Client: Let's start with the target, a MoaD/ThiS family protein from Archaea, and the starting antibody Fv. The target sequence: MPATSESEIRVTGFVRCMKIEVRSGDETYYVDSDKPISVGSVLDNLGIAHSTVLAVIGDTIIPHTSIISDDVSIELVIVSSGG
The starting binder, VH then VL: VH: EVKLHQSGAELVNPGASVKISCKAPGYDFIDSRIEWVKQRPGHGLEWIGEILPKNGKTNYNEKFKDKATFTADTSSNTAYMQLSSLTSDDSAVYYCAKIRFLYWGQGTTVTVSS VL: DIELTQSPSSMYASLGERVTITCKASQDIGKQLNWFQQKPGKSPKTLIYHADDLMDGVPSRFSGSGSGQDYSLIISSLEFEDMGIYYCLQLWDDPVTFGGGTKLELK

This is the structural model for those sequences.
């Protein structure tokens, strides 16, 4: 399949298809959305159970109810039931 | 349910400048654009532009690029709009909005004395 | 600039009546359209985003529909608290633009 450049996604327009990068260990996933969505919805899209991870943007842990409205990189930290 | 709190009403002289603040507490201040809107009776609503606090990147409506200047202070979760060279046409209610206009501030009335 | 034309500009309606407000864009805007309500002296309150997604806390009597250039806001059974001005806005292309508003008054 031929590669498509990012510039060919929109000919004219303000509309931004959000590209959400999700890093989990050594794996990286991408979720696209043309509308605001919660972190929980991003996890649902990837088939990741909410109780198994914490979501981090930069150095900040963010709630799964947080709304994503622009390109972002989210790191998932596995929550162990240790103790 | 992001709550946006704007600074209070301003009464200012023609030719002066004014700086309006918009405080948006919460985890998404840095990673979400702040929009600015002008509302006047008889002129409807007009988009002034936006800023992404993460990197300070701005995008201005061409109509307002010589009127408005946006900044953001990530340490205080506050965005600012400065309006310069004020005239009576700048008398309006100014709103900030966030998360692609899902949430709006309460508005800041600017009155430029004649 | 993308022009948004709302219809009607004003209307009177009775409690319990089904109300439909339309917003026509000058080009295809890919459902990048929000509806918001503004009551006198109050700030805007978003009701619908992405043409048909209801904001949390907005009564289910509100709904949105449409695609391409043609969009509608529907109130299935009008309540007293629904009085105010309704606006659409588009997020497809710069500058972000707004409809002229629809003033909804109760009989």
């Amino acid at each position: 399949m031929p590669a498509t450049s990012e510039s060919e996604i929109r000919v004219t327009g303000f509309v931004r298809c959000m590209k959400i990068e999700v890093r989990s260990g050594d794996e990286t996933y991408y979720v696209d959305s043309d509308k605001p969505i919660s972190v929980g919805s991003v996890l649902d899209n990837l088939g990741i159970a909410h109780s198994t991870v914490l979501a981090v943007i930069g150095d900040t842990i963010i709630p799964h109810t947080s709304i994503i409205s622009d390109d972002v990189s989210i790191e998932l930290v596995i929550v162990s039931s240790g103790g | 349910e992001v709550k946006l709190h704007q600074s209070g009403a301003e009464l200012v002289n023609p030719g002066a400048s004014v700086k309006i603040s918009c405080k948006a507490p919460g985890y998404d201040f840095i990673d979400s654009r702040i929009e600015w809107v002008k509302q006047r009776p008889g002129h409807g609503l007009e988009w002034i532009g936006e800023i992404l606090p993460k990197n300070g990147k701005t995008n201005y409506n061409e109509k307002f690029k010589d009127k408005a200047t946006f900044t953001a202070d990530t340490s205080s979760n506050t965005a600012y709009m400065q309006l310069s060279s004020l005239t009576s046409d700048d008398s309006a209610v100014y709103y900030c909005a966030k998360i692609r206009f899902l949430y709006w501030g309460q508005g800041t009335t600017v009155t430029v004395s004649s | 600039d993308i022009e948004l034309t709302q219809s009607p500009s004003s209307m009177y309606a009775s409690l319990g009546e089904r109300v439909t407000i339309t917003c026509k864009a000058s080009q295809d805007i890919g459902k990048q359209l929000n509806w918001f309500q503004q009551k006198p002296g109050k700030s805007p309150k978003t009701l619908i985003y992405h043409a048909d997604d209801l904001m949390d806390g907005v009564p289910s009597r509100f709904s949105g529909s449409g695609s391409g250039q043609d969009y509608s806001l529907i109130i299935s059974s009008l309540e007293f608290e629904d009085m105010g001005i309704y606006y659409c806005l588009q997020l497809w292309d710069d500058p972000v633009t707004f409809g002229g508003g629809t003033k909804l008054e109760l009989k």
Which part of the target does the binder face?

Consultant: Loops throughout: Arg10 to Arg16, Asp34 to Pro36, Ile57, Thr60 to Pro63, and Ser66 to Asp71. The site mixes greasy isoleucines and prolines with charges, basic at Arg16 and Lys35, acidic at Asp34 and Asp70. In the starting model, VH Tyr27 sits against target Pro63, VH Arg33 forms a salt bridge with Asp70, and VL Asp53 forms one with Lys35. Structures and binding outcomes alike come from a prediction model, not from measurement. Residues are numbered sequentially along each chain, not in an antibody scheme.

Client: Tell me whether VH Tyr27Lys affects how the binder binds the target.

Consultant: It seems to: predicted binding weakens by a large margin, so the starting design remains the running best. Tyr27, in CDR-H1, rests against target Pro63. With Lys there, the model gives no trustworthy placement, so its contacts can't be read. A plausible reason is that a charged chain replaces an aromatic ring beside a nonpolar proline.

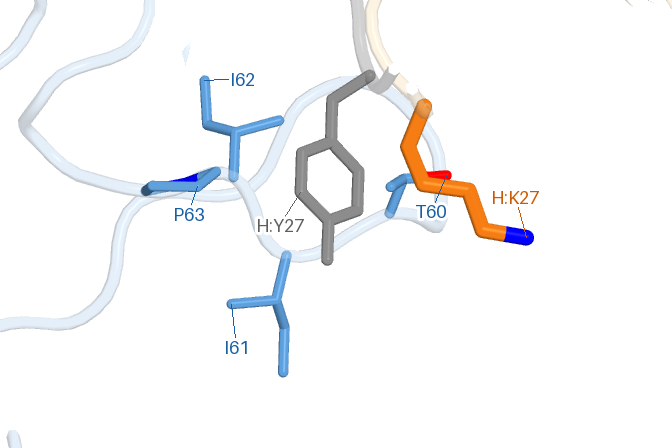
VH Tyr27Lys laid onto the earlier design's pose, with the old side chain gray, the new one orange, and target Thr60, Ile61, Ile62 and Pro63 blue. The close-ups each come from a single predicted structure, whose polar contacts are dashed; a bond that most other predictions lack is treated as absent in the text.

Client: Is binding preserved in the VH Tyr27Ser + VH Lys54Leu variant?

Consultant: No, it's predicted to be greatly reduced, and the running best stands. Tyr27 loses its ring. Lys54, in CDR-H2, loses the amine that hydrogen-bonds to the backbone of target Asp71. Again the pose is too uncertain to show what replaces those contacts. Losing both an aromatic and a charged group may explain the drop, but the swaps come together and can't be ranked.

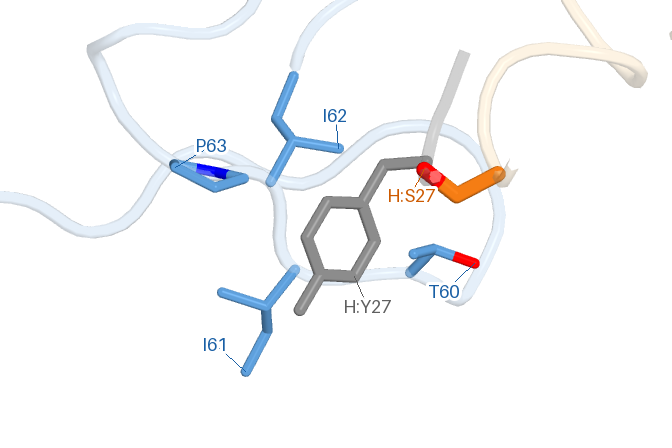
VH Tyr27Ser near target Thr60, Ile61, Ile62 and Pro63.

Client: In which direction does VH Tyr27Phe push binding?

Consultant: Nowhere, by prediction; it stays about level, and the swap isn't carried forward. Phe27 keeps the ring but loses the hydroxyl. In this model it has no lasting contact with the target, while VH Glu35 gains a salt bridge with target Arg16. The level result suggests the hydroxyl isn't essential.

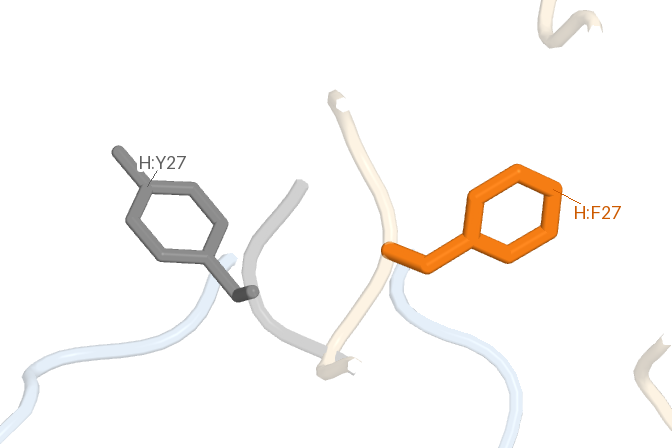
VH Tyr27Phe, with the old binder laid onto the new pose; no target residue is close enough to be drawn.

Client: Does VH Asp31Ile + VH Leu52Asn change how the binder binds?

Consultant: It seems to: predicted binding improves, and both swaps are carried forward. Asp31, in CDR-H1, only grazes target Ile57, Asp70 and Val72; Ile31 settles firmly against Ile57. That fits a nonpolar side chain suiting a nonpolar neighbor better than a charged one does. In CDR-H2, Leu52 has a marginal contact with Asp70 and Asn52 has no steady one. Nothing here separates the two swaps.

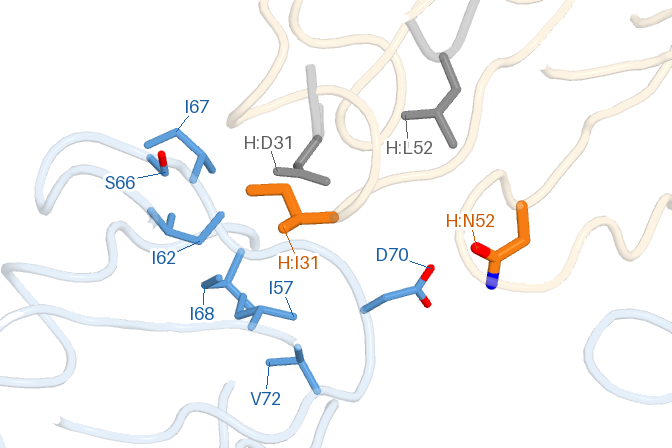
VH Asp31Ile and Leu52Asn near target Ile57, Ile62, Ser66, Ile67, Ile68, Asp70 and Val72.

Client: With those two in place, is binding preserved when VH Ser32Asn is added?

Consultant: Preserved and improved, the model predicts, so Asn32 joins the running best. Ser32, also in CDR-H1, only brushes target Ser69. The Asn32 side chain hydrogen-bonds to the backbone of Ile67 and Ser69, and to the Ser69 side chain as well. The likely reason is that Asn's longer, polar amide can reach partners that Ser leaves unused.

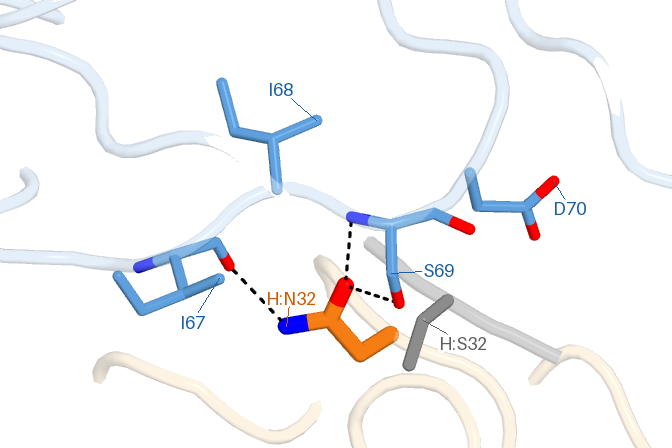
VH Ser32Asn near target Ile67, Ile68, Ser69 and Asp70.

Client: Which way does VH Arg100Ser + VL Asp94Gln push it?

Consultant: Upward, by prediction, and both swaps are kept. Arg100, in CDR-H3, hydrogen-bonds to the backbone of Arg16 and Ser69 and lies against Pro36, but its positive charge also sits near that of target Arg16. Ser100 bonds to Ser69 through both its backbone and its side chain. Relief of the like-charge repulsion may help. In CDR-L3, Asp94 and Gln94 both make only glancing contacts. The two swaps aren't tested apart.

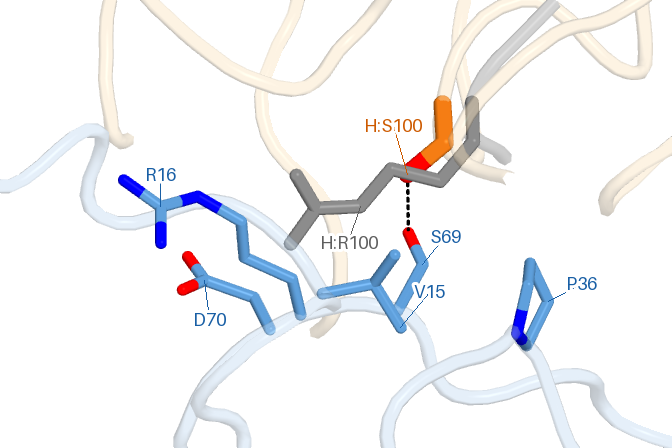
VH Arg100Ser near target Val15, Arg16, Pro36, Ser69 and Asp70.

Client: On that background, does VH Ile30Asn + VL Asp53Tyr affect binding?

Consultant: It seems to: predicted binding weakens, and neither swap is kept. Ile30, in CDR-H1, sits against target Ile57 and Thr60; Asn30 holds no steady contact. In CDR-L2, Asp53 has a salt bridge with Lys35, whereas Tyr53 merely lies against that lysine. Losing a greasy contact and a charge pair would fit the drop, though this variant can't divide the blame.

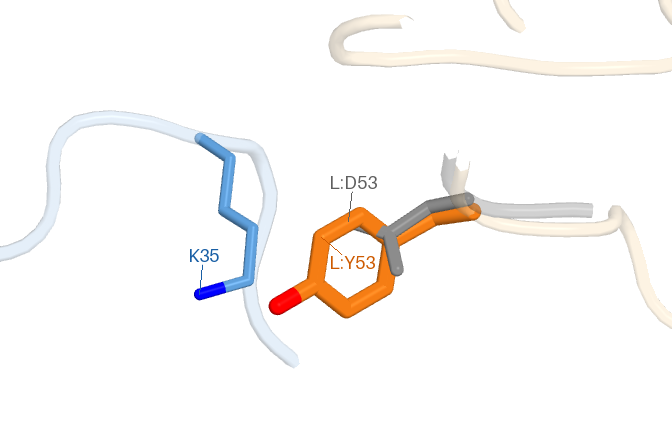
VL Asp53Tyr near target Lys35.

Client: Is binding preserved with VH Tyr27Phe + VL Pro95Ile?

Consultant: Yes, essentially preserved, in the model's estimate; with no gain, the running best is unchanged. On this background Phe27 does stay against target Pro63, as Tyr27 does, which fits the ring mattering more than the hydroxyl. Pro95, in CDR-L3, has no steady target contact, and nor does Ile95.

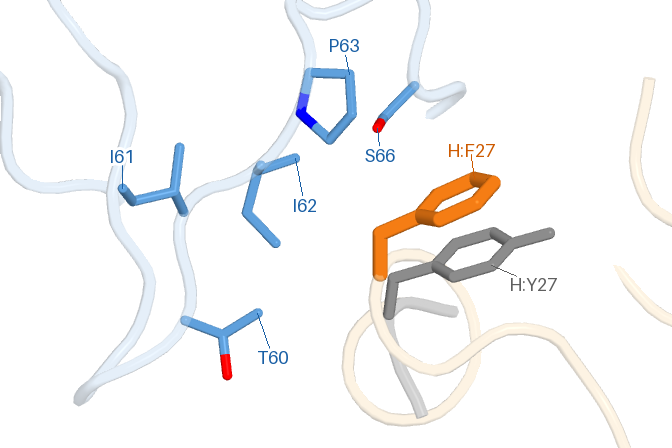
VH Tyr27Phe near target Thr60, Ile61, Ile62, Pro63 and Ser66.

Client: And the direction for VH Asn52Leu + VL Trp92Tyr?

Consultant: Downward, and steeply, by prediction, so both are dropped. Position 52 skims Asp70 with either residue. Trp92, in CDR-L3, covers target Arg16 and bonds to it through its backbone; Tyr92 hardly meets it. The smaller ring may cover Arg16 less well. VH Ile30 and Ile31 also lose contacts with target isoleucines, and the paired swaps leave the cause open.

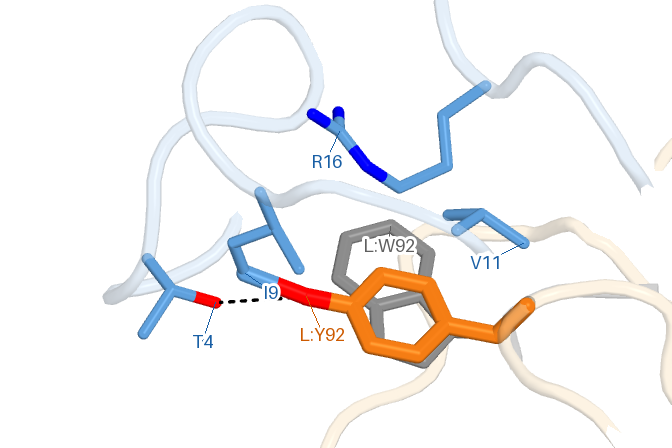
VL Trp92Tyr near target Thr4, Ile9, Val11 and Arg16.

Client: Does VH Glu50Leu + VL Val96Ile make a difference?

Consultant: It appears to: predicted binding weakens, and the running best stays. None of the residues, old or new, has a steady contact with the target, so the contacts don't explain the loss.

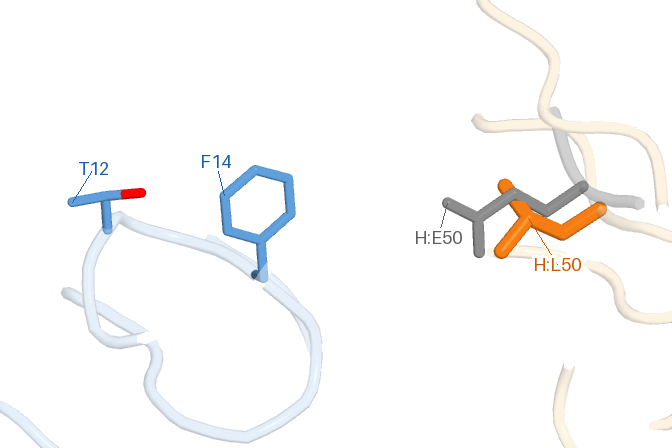
VH Glu50Leu near target Thr12 and Phe14.

Client: Is binding preserved in the VL Leu91Asp variant?

Consultant: No, it's predicted to be reduced, and Leu91 stays. In CDR-L3, Leu91 lightly touches target Phe14 and Arg16. Asp91 gains a backbone hydrogen bond to Arg16, but Trp92 loses its own, and VH Ser100 loses its side-chain bond to Ser69. An acid near an arginine might be expected to help, so the net loss may reflect those disturbed neighbors.

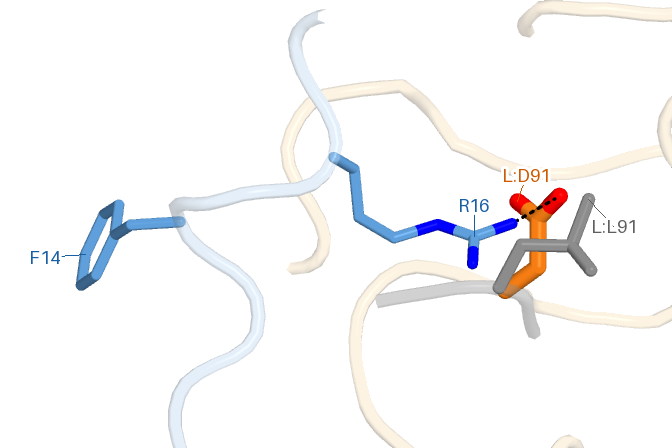
VL Leu91Asp near target Phe14 and Arg16.

Client: Where does VL Asp53Asn, on its own, push binding?

Consultant: Downward, the model predicts, so Asp53 is retained. Asn is close to Asp in size but carries no charge: the salt bridge with target Lys35 disappears, leaving a slight touch. Trp92's backbone bond to Arg16 goes too. The lost charge is the likeliest reason.

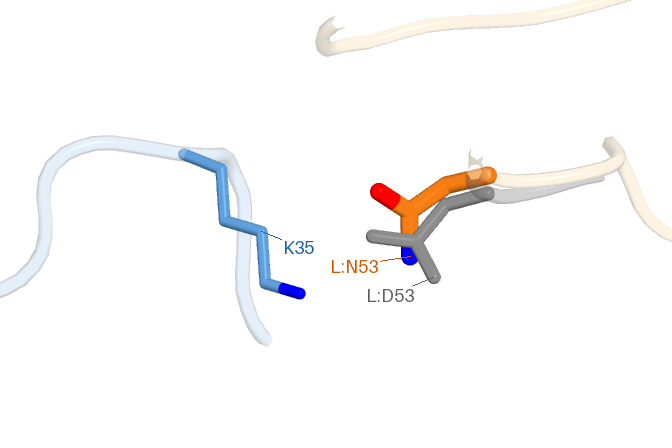
VL Asp53Asn near target Lys35.

Client: Does VH Asn32Tyr + VL Gln94Leu affect binding?

Consultant: It seems to: predicted binding weakens severely, and neither swap is adopted. Asn32's hydrogen bonds to Ile67 and Ser69 vanish, and Tyr32 only skirts Ser69. Leu94 does gain a contact with target Phe14. Tyr's bulk may be poorly suited to a spot where Asn bonds well, but the pairing keeps that tentative.

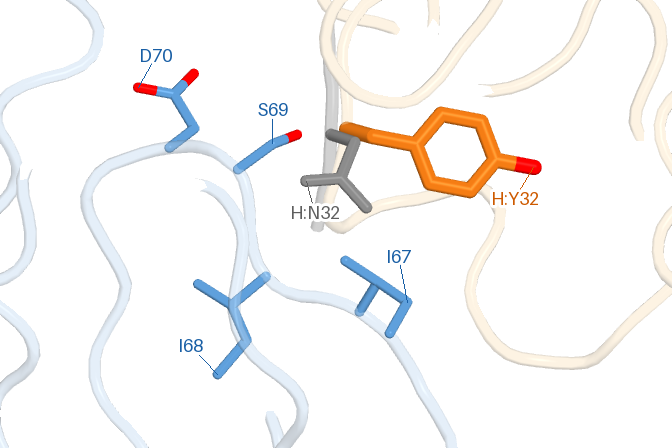
VH Asn32Tyr near target Ile67, Ile68, Ser69 and Asp70.

Client: Is binding preserved with VH Tyr27Asn + VL Pro95Val?

Consultant: No, reduced, by prediction, and the running best holds. Asn27 touches Thr60 and hydrogen-bonds to the backbone of Ile61, yet the whole pose shifts. VH Lys54 loses its salt bridge with Asp70, and VH Ser100 loses its bonds to Ser69. Position 95 again lacks steady contact. Asn's lack of an aromatic ring may matter, though the swaps aren't separated.

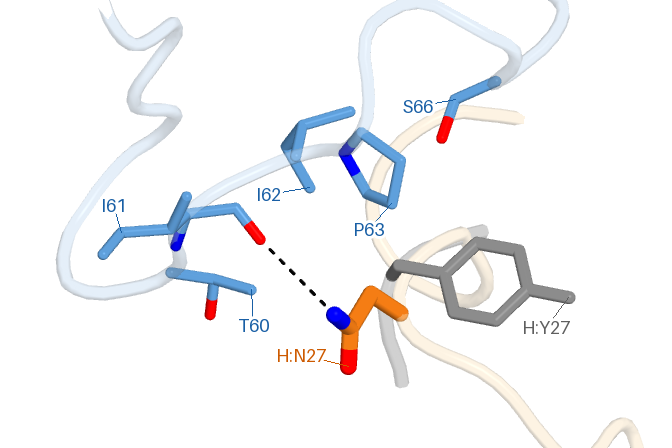
VH Tyr27Asn near target Thr60, Ile61, Ile62, Pro63 and Ser66.

Client: Which direction for VL Tyr49Met?

Consultant: Sharply downward, by prediction, so Tyr49 stays. This framework residue lies against target Pro36, and Met49 does too. But VH Leu102 loses its own contact with Pro36, and VH Ser100 loses its bonds to Ser69. Met is nonpolar but not aromatic, so the ring may be what counts.

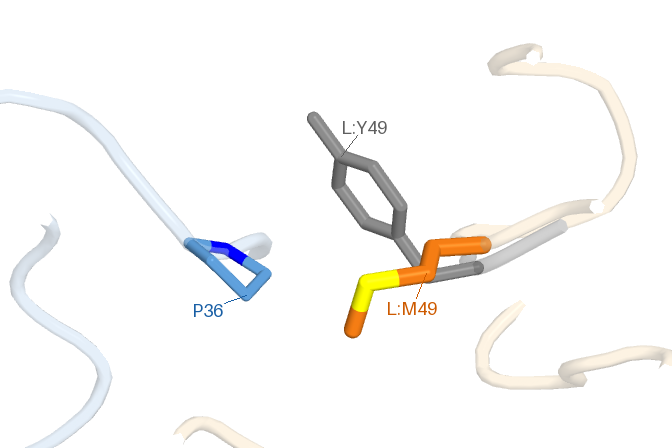
VL Tyr49Met near target Pro36.

Client: So which design finishes best?

Consultant: The one carrying VH Asp31Ile, Leu52Asn, Ser32Asn and Arg100Ser with VL Asp94Gln. It's predicted to bind far better than the start, with a confident modelled interface. Whether it really binds is unknown.
The final binder, VH then VL: VH: EVKLHQSGAELVNPGASVKISCKAPGYDFIINRIEWVKQRPGHGLEWIGEINPKNGKTNYNEKFKDKATFTADTSSNTAYMQLSSLTSDDSAVYYCAKISFLYWGQGTTVTVSS VL: DIELTQSPSSMYASLGERVTITCKASQDIGKQLNWFQQKPGKSPKTLIYHADDLMDGVPSRFSGSGSGQDYSLIISSLEFEDMGIYYCLQLWDQPVTFGGGTKLELK

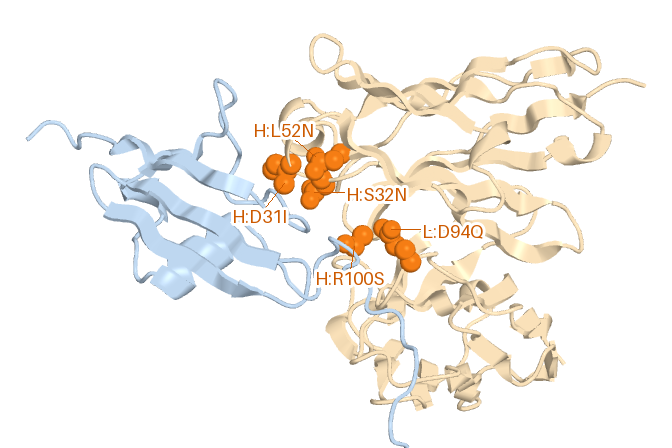
The whole final complex, target pale blue and binder pale orange, with the side chains that differ from the start as orange spheres.

Client: What does this target want from a binder?

Consultant: The predictions favor an aromatic residue at VH 27, beside Pro63: Phe matches Tyr, while Lys does far worse, and Ser and Asn also lose, each alongside another swap. They favor nonpolar side chains at VH 30 and 31, facing the isoleucines, though neither position is tested alone. VH 32 wants a compact hydrogen-bonding residue such as Asn; Tyr loses there, in a paired variant. VH 100 seems to suit small, polar Ser rather than a positive charge near Arg16, again from paired swaps.

On VL, the clearest need is an acid at 53 for Lys35, since both Asn and Tyr lose. Tyr49 should keep its ring by Pro36, and Trp92 looks worth keeping over Arg16. VH Arg33 and Lys54, both paired with Asp70 in the final model, look useful, but Arg33 is never varied and Lys54 only in company. Avoid Asp at VL 91, and be wary of changing VH Glu50 or VL Val96 merely because they lack steady contacts: swapping them together costs predicted binding.